# Side-chain replacements in a nanobody against PTS subunit IIA

The starting design is a nanobody modelled against the PTS sugar transporter subunit IIA from Lactobacillales. Its CDR1 and CDR2 loops rest on the target's N-terminal helix and neighbouring strands, while CDR3 reaches across to target N78, F80, M61 and M66. Every structure and outcome here is computed, not measured.

Target sequence: MNLKQAFIENDSIRLGLSADTWQEAVQLAVQPLIDSGAVTSAYYDAIIASTEKYGPYYVLMPGMAMPHAEEGRGVTRNAFALVTLTKAVTFSAGKEVSFLLTLAATDPSIHTTVAIP

Starting binder: QVQLQESGGGLVQPGGSLRLSCAASGLTFDILMMGWFRQAPGKEREFVAMIVDVIDRTDYADSVKGRFTISRDNGKNTVYLQMDSLKPEDTAVYYCAALGLKLDGTTLSGPQFSWGQGTQVTVSS

The two are predicted to dock like this:
């Protein structure tokens, strides 16, 4: 299955949503994957717990977050979800986020890389 | 590793237009999305526009909605930003960005977020 088919089959794109807190933003970002059965609410809980313990390590650049947990708890299948917010939400350290790409993988060896030229 | 090359920047008067291009090469990932960000002096890099390849959808920052249009050649790795009704506050270095994922059978790798070198856009009367 290619990426285009994965997003289409899971209805994984939600644009122009609203959240008042970073926890609500993360909930919105995970919800398409919960709705499709790719993850359970345990994955949301894992992301929240990891964020509270380590800070928002998945805010890779201003405006954009890539929510994930280091452990694939609650992940049933590989999936992605894309959520945008009409108003940016402040995460800790003053990081503003309005674009969220949730990553779920059954293999915990998945790697996240941001390349800057 | 994805390599991105921007072009089309320059100096333009308020109300003018520019068209930016970004060509992606060296692809080892499936491109999930391509887009444009900008950074004015002393400010953080901010989102401008993106195209989500998998469903052919676009999104824009509120500050540019209605004035800027992102587009992409079908099946090609070139993205464009048509900038109309330019204002002095649009002055910035514009960066192309691409987000790639690799799905090899059932193995998922990435994401990899890549930036171009930037192209200067200056809007001044």
């Amino acid at each position: 299955m290619n990426l285009k088919q994965a997003f289409i089959e899971n209805d994984s794109i939600r644009l122009g949503l609203s959240a008042d807190t970073w926890q609500e933003a993360v909930q919105l970002a995970v919800q398409p994957l919960i709705d499709s059965g790719a993850v359970t609410s345990a994955y949301y809980d894992a992301i929240i717990a990891s964020t509270e313990k380590y800070g928002p390590y998945y805010v890779l650049m201003p405006g954009m977050a890539m929510p994930h947990a280091e452990e694939g708890r609650g992940v049933t299948r590989n999936a992605f979800a894309l959520v945008t917010l009409t108003k940016a939400v402040t995460f800790s350290a003053g990081k503003e986020v309005s674009f969220l790409l949730t990553l779920a993988a059954t293999d915990p060896s998945i790697h996240t890389t941001v390349a800057i030229p | 590793q994805v390599q991105l090359q921007e072009s089309g920047g320059g100096l333009v008067q308020p109300g003018g237009s520019l068209r930016l291009s970004c060509a992606a090469s060296g692809l080892t990932f499936d491109i999930l999305m391509m887009g444009w960000f900008r950074q004015a002096p002393g400010k953080e890099r901010e989102f401008v526009a993106m195209i989500v390849d998998v469903i052919d959808r676009t999104d824009y920052a509120d500050s540019v909605k209605g004035r800027f249009t992102i587009s992409r050649d079908n099946g090609k790795n070139t993205v464009y930003l048509q900038m109309d009704s330019l204002k002095p506050e649009d002055t910035a270095v514009y960066y192309c960005a691409a987000l790639g994922l690799k799905l090899d059978g059932t193995t998922l790798s990435g994401p990899q977020f890549s930036w171009g070198q930037g192209t200067q856009v200056t809007v001044s009367s």

Numbering runs sequentially along each chain, without an antibody scheme. All replacements are in the binder, and each variant is built on and compared with the best design so far.

## D30L

Problem: Binder D30, in CDR1, lies against target L3. What does D30L do to predicted binding?

Solution: It weakens it. No reliable pose emerges, so contacts cannot explain why a leucine fails to suit this hydrophobic neighbour.

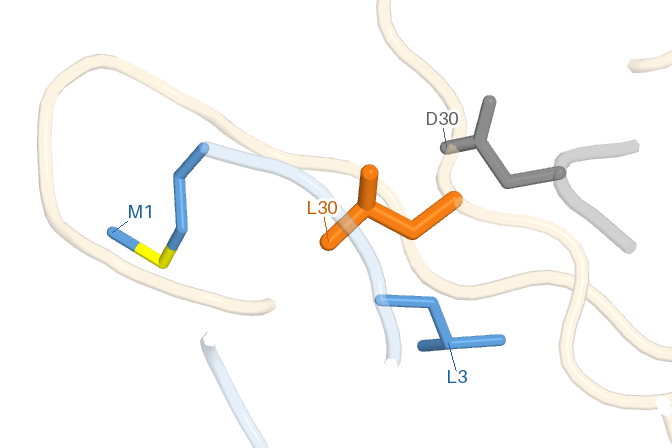
D30L near target M1 and L3, with the old side chain gray, the new one orange and target residues blue. Throughout, dashed lines are the polar contacts of just the one model drawn; a bond that most other predictions lack is treated as absent in the text.

## F113Y

Problem: Binder F113, in CDR3, touches target M61 and V114. Indicate whether F113Y raises, lowers or preserves predicted binding.

Solution: Preserves it. Tyrosine keeps those partners and adds target L60, suggesting that either aromatic ring serves.

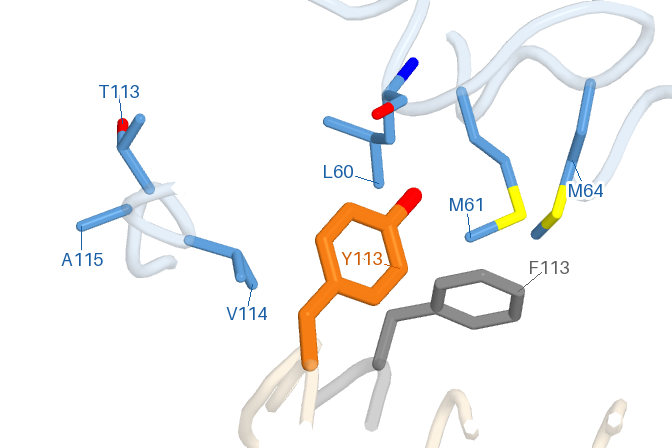
F113Y with target L60, M61 and V114.

## L32F + R57K

Problem: Binder L32, in CDR1, contacts target F7 and L101, while R57, in CDR2, has no steady partner. Would the binder be expected to bind better or worse after L32F + R57K?

Solution: Neither, it should be similar. F32 meets target L3 and F7, apparently trading one hydrophobic contact for another. K57 also finds no lasting partner.

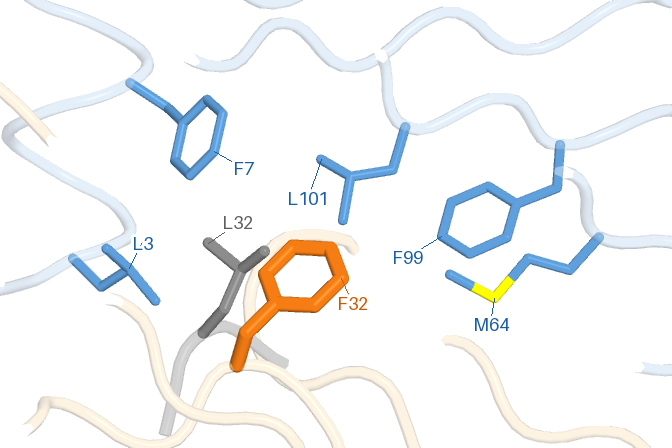
L32F with target L3, F7 and L101.

## D59G + L108Q

Problem: Binder D59, in CDR2, makes no stable contact, and L108, in CDR3, rests on target N78 and F80. What does D59G + L108Q do to modelled binding?

Solution: It weakens it, and the pose becomes uncertain. Polar glutamine may suit F80 poorly, or glycine may loosen CDR2; their effects cannot be separated.

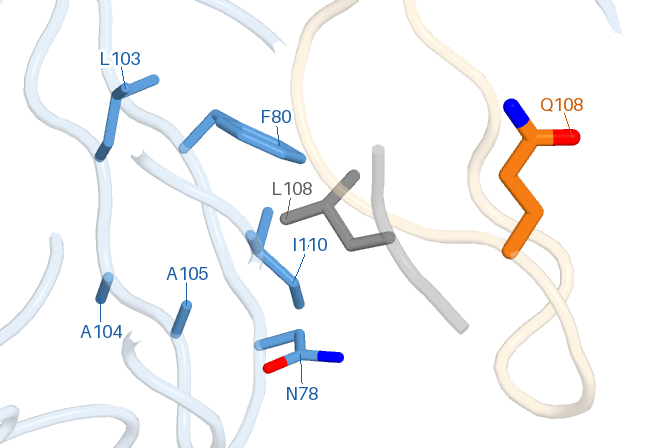
L108Q near target N78 and F80.

## V54I + L108I

Problem: Binder V54, in CDR2, sits against K4 and F7 of the target helix, and L108 against target N78 and F80. Indicate whether V54I + L108I raises, lowers or preserves computed binding.

Solution: Preserves it. I54 keeps the same partners, and I108 retains F80 but leaves N78. Conserved hydrophobic character probably suffices here.

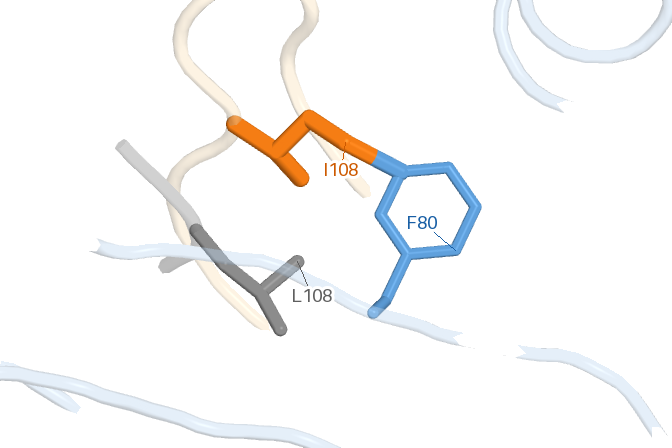
L108I beside target F80, with the old binder laid onto the new pose.

## V54T

Problem: Binder V54 touches target K4 and F7. Is binding predicted to be better or worse after V54T?

Solution: Neither. Threonine, shaped much like valine, keeps both partners. The pose shifts, and gains may offset losses: binder D59 hydrogen-bonds to target T84, for instance, while binder L32 leaves target L101.

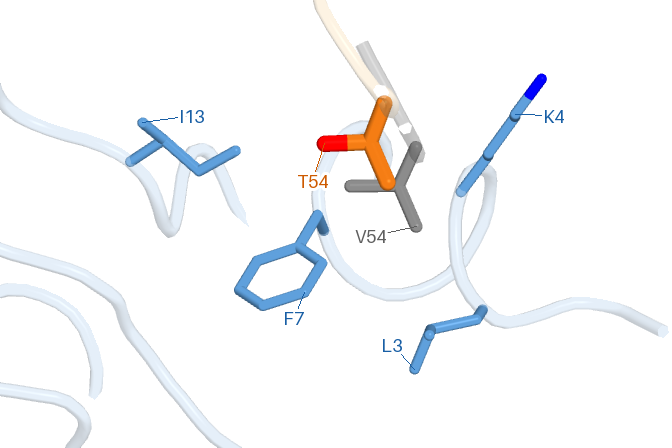
V54T with target K4 and F7.

## M50L + V54F

Problem: In CDR2, binder M50 contacts target F99, and V54 contacts target K4 and F7. What does M50L + V54F do to predicted binding?

Solution: Nothing notable; it holds steady. L50 stays on F99, and F54 extends to target I8 and I13. There seems to be room for a ring, with no net reward for this pair.

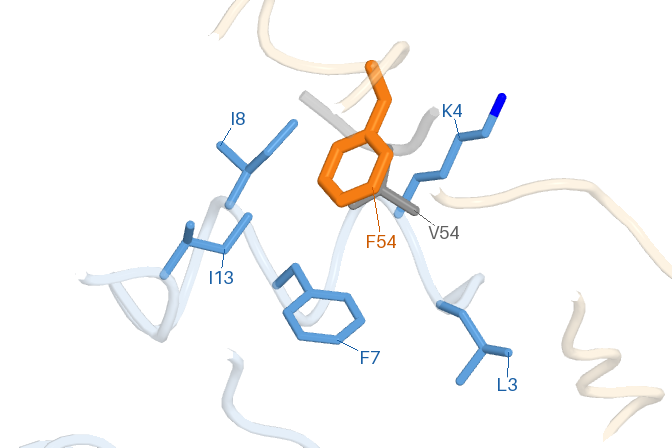
V54F with target K4, F7, I8 and I13.

## R57Y

Problem: Binder R57 has no consistent contact with the target. Indicate whether R57Y raises, lowers or preserves modelled binding.

Solution: Raises it, and R57Y is carried forward. Tyrosine settles against target strand residues T84 and F99, while some CDR3 contacts rearrange. Its ring probably uses a surface that neither arginine nor lysine holds.

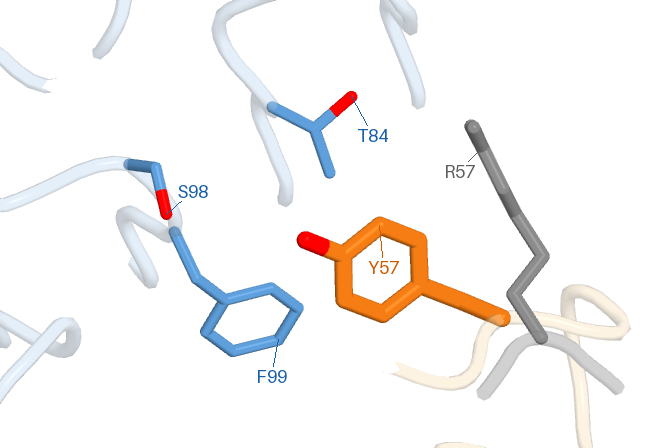
R57Y with target T84, S98 and F99, the old binder laid onto the new pose.

## L103D

Problem: Binder L103, in CDR3, now lies on target N78 and F80. Would you expect better or worse binding after L103D?

Solution: Worse, by the prediction. Aspartate only grazes target M1, and binder T106 loses its backbone hydrogen bond to target N78. A short, charged side chain is probably a poor cover for F80.

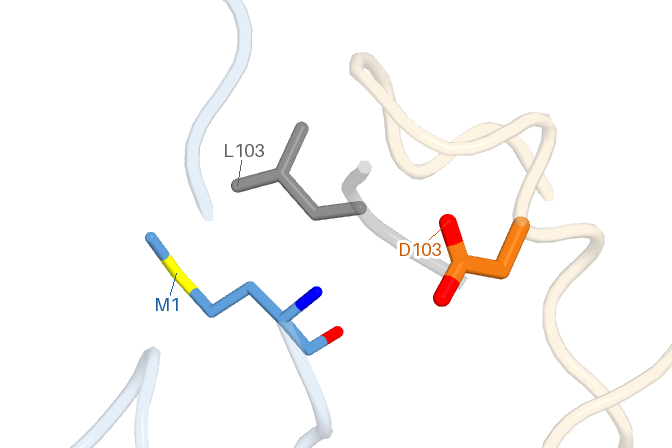
L103D near target M1, with the old binder laid onto the new pose.

## V54K + L108V

Problem: Binder V54 contacts target K4 and F7, and binder L108 now contacts target N78, L103 and I110. What does V54K + L108V do to computed binding?

Solution: It weakens it greatly, leaving no dependable pose. Lysine might be repelled by target K4, and valine might be too short for its patch. Either or both could be responsible.

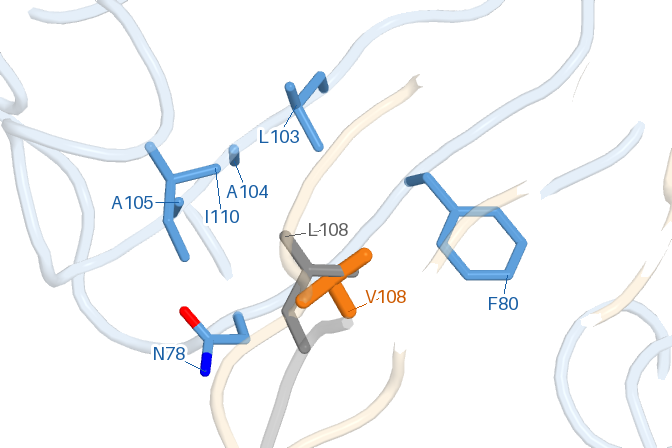
L108V near target N78, L103 and I110, with the variant laid onto the earlier design's pose.

## L103E

Problem: Binder L103 rests on target N78 and F80. Indicate whether L103E raises, lowers or preserves predicted binding.

Solution: Lowers it. Glutamate finds no steady partner, and binder T106 again loses its bond to N78. Since both acids fare worse, charge or lost hydrophobic packing is a likelier cause than length.

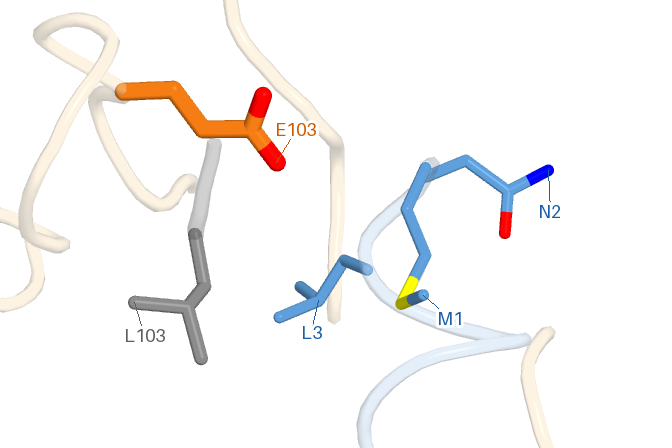
L103E near target M1, N2 and L3, with the old binder laid onto the new pose.

## L32F

Problem: Binder L32 now touches target L3, F7 and L101. With Y57 present, is binding expected to be better or worse after L32F?

Solution: Neither, it should be similar. The ring keeps those partners and adds target M64, L82 and F99. Broader contact alone evidently need not improve a design.

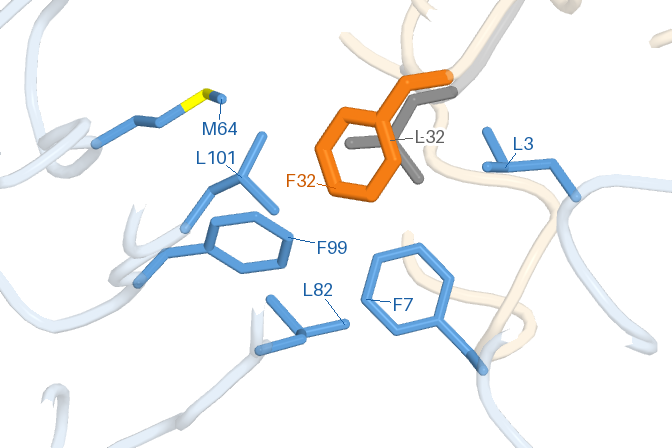
L32F with target L3, F7, M64, L82, F99 and L101.

## L32F + P111V

Problem: Binder L32 contacts target L3, F7 and L101, and binder P111, in CDR3, contacts target M66, L103 and V114. What does L32F + P111V do to modelled binding?

Solution: It strengthens it, and both replacements are kept. F32 spreads out as before, while V111 retains proline's partners and adds a backbone hydrogen bond to target T113. Binder T106 moves its bond from target N78 to N10.

L32F alone changes little, so P111V appears to make the difference, at least alongside F32. Unlike proline, valine has a backbone NH to donate, which may help.

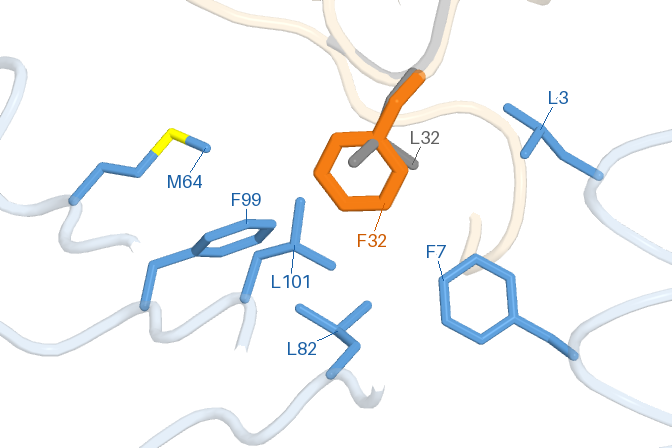
L32F, from the variant with P111V, among target L3, F7, M64, L82, F99 and L101.

## F32I

Problem: Binder F32 spans target L3, F7, M64, L82, F99 and L101. Indicate whether F32I raises, lowers or preserves computed binding.

Solution: Preserves it, and F32 stays. Isoleucine holds only L3, F7 and L101, suggesting that the ring's longer reach is dispensable here.

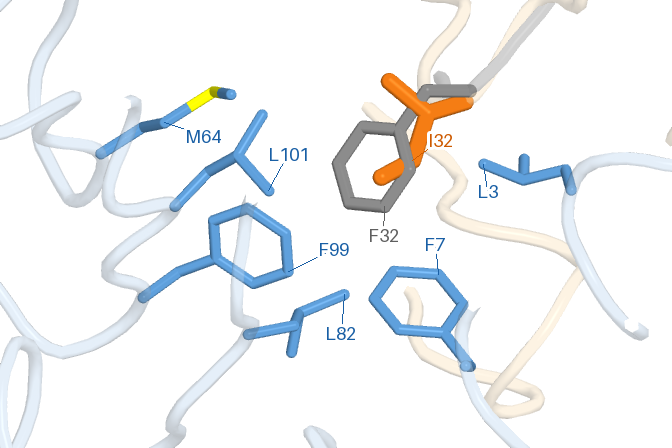
F32I with target L3, F7, M64, L82, F99 and L101.

## S109A

Problem: Binder S109, in CDR3, just brushes target I110. Is the binder predicted to bind better or worse after S109A?

Solution: Better, and S109A is carried forward. Alanine also makes only glancing contact with I110, so the contacts do not explain the gain.

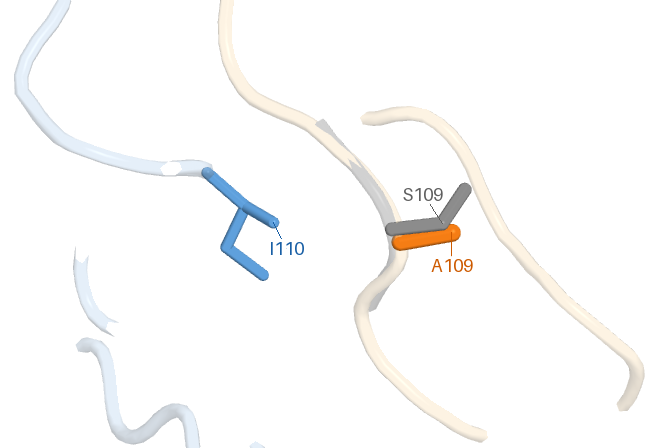
S109A beside target I110.

## L101E

Problem: Binder L101, in CDR3, nestles against target L3 and the target's own L101. What does L101E do to predicted binding?

Solution: It weakens it sharply, and no trustworthy pose remains. Burying a carboxylate against leucines would likely cost hydration without supplying a polar partner.

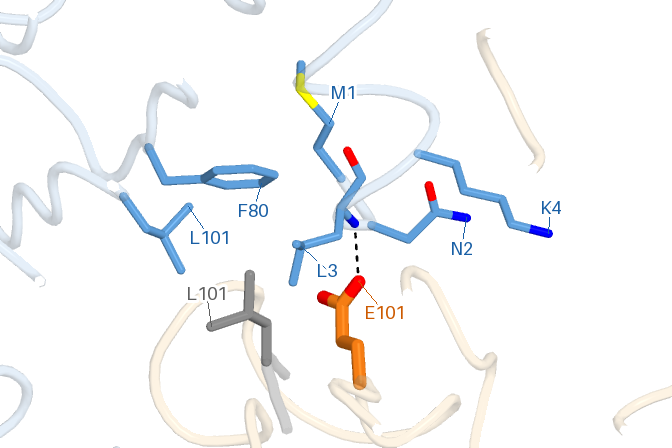
L101E near target L3, F80 and L101.

## F32L + L108I

Problem: Binder F32 covers target L3, F7, M64, L82, F99 and L101. Binder L108 touches target F80, L103 and I110, with a backbone hydrogen bond to N78. Indicate whether F32L + L108I raises, lowers or preserves modelled binding.

Solution: Lowers it greatly. L32 keeps only target L3, F7 and L101, I108 keeps only F80, and binder T106 loses its hold on target A6 and N10. Both residues are tolerated in earlier designs, so the cost may come from their pairing or from CDR3's altered fit.

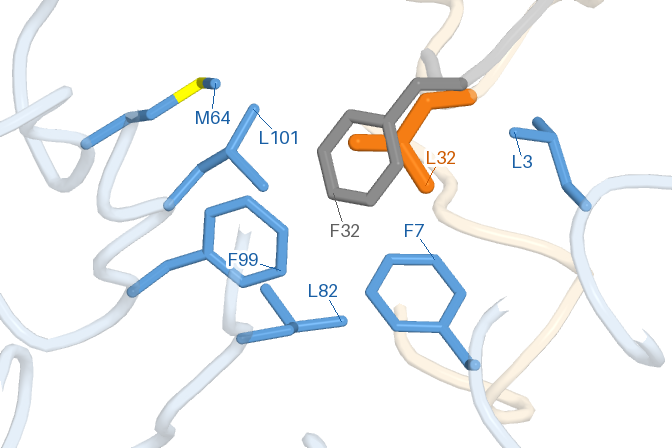
F32L with target L3, F7, M64, L82, F99 and L101.

## V54H + V111M

Problem: Binder V54 contacts target L3, K4 and F7. Binder V111 touches target L103 and shares a backbone hydrogen bond with target I110. Would predicted binding be better or worse after V54H + V111M?

Solution: Far worse. H54 retains only K4, while M111 contacts target M66 and L103 and bonds to T112 instead. Binder F32 also loses target M64, F99 and L101. The larger side chains may unseat the interface, but neither can be blamed alone.

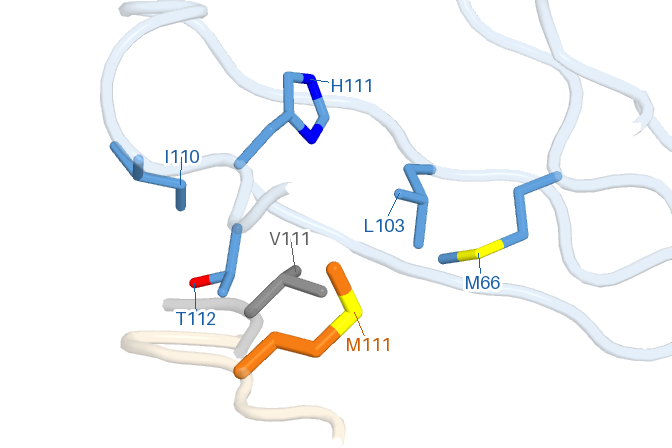
V111M with target M66, L103, I110 and T112.

## The final design

The best design overall carries L32F + R57Y + S109A + P111V. It is predicted to bind far better than the starting design, with a confidently modelled interface.

Final binder: QVQLQESGGGLVQPGGSLRLSCAASGLTFDIFMMGWFRQAPGKEREFVAMIVDVIDYTDYADSVKGRFTISRDNGKNTVYLQMDSLKPEDTAVYYCAALGLKLDGTTLAGVQFSWGQGTQVTVSS

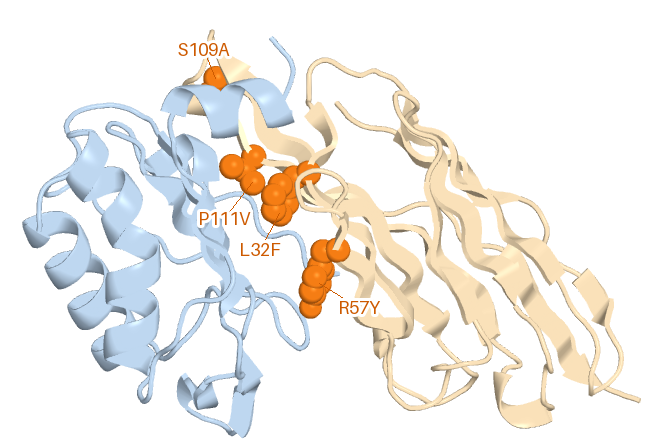
The final complex, with the target pale blue, the binder pale orange and side chains that differ from the start as orange spheres.

## What this target wants

The predictions favor hydrophobic cover over the target's N-terminal helix and adjoining strands. Binder position 32 does well with phenylalanine or isoleucine against target L3, F7 and L101, and position 57 with tyrosine against target F99. Binder 54 tolerates valine or threonine and, in paired replacements, isoleucine or phenylalanine.

In CDR3, the predictions favor leucines at 101, 103 and 108, covering target L3, F80, L101 and L103. They also favor alanine at 109, valine at 111 with its backbone free to hydrogen-bond, and either phenylalanine or tyrosine at 113 against target M61.

The clearest things to avoid are acids at binder 101 or 103 and leucine in place of D30. Lysine or histidine at 54, methionine at 111 and departures from leucine at 108 deserve caution, though their predicted losses all come from paired replacements.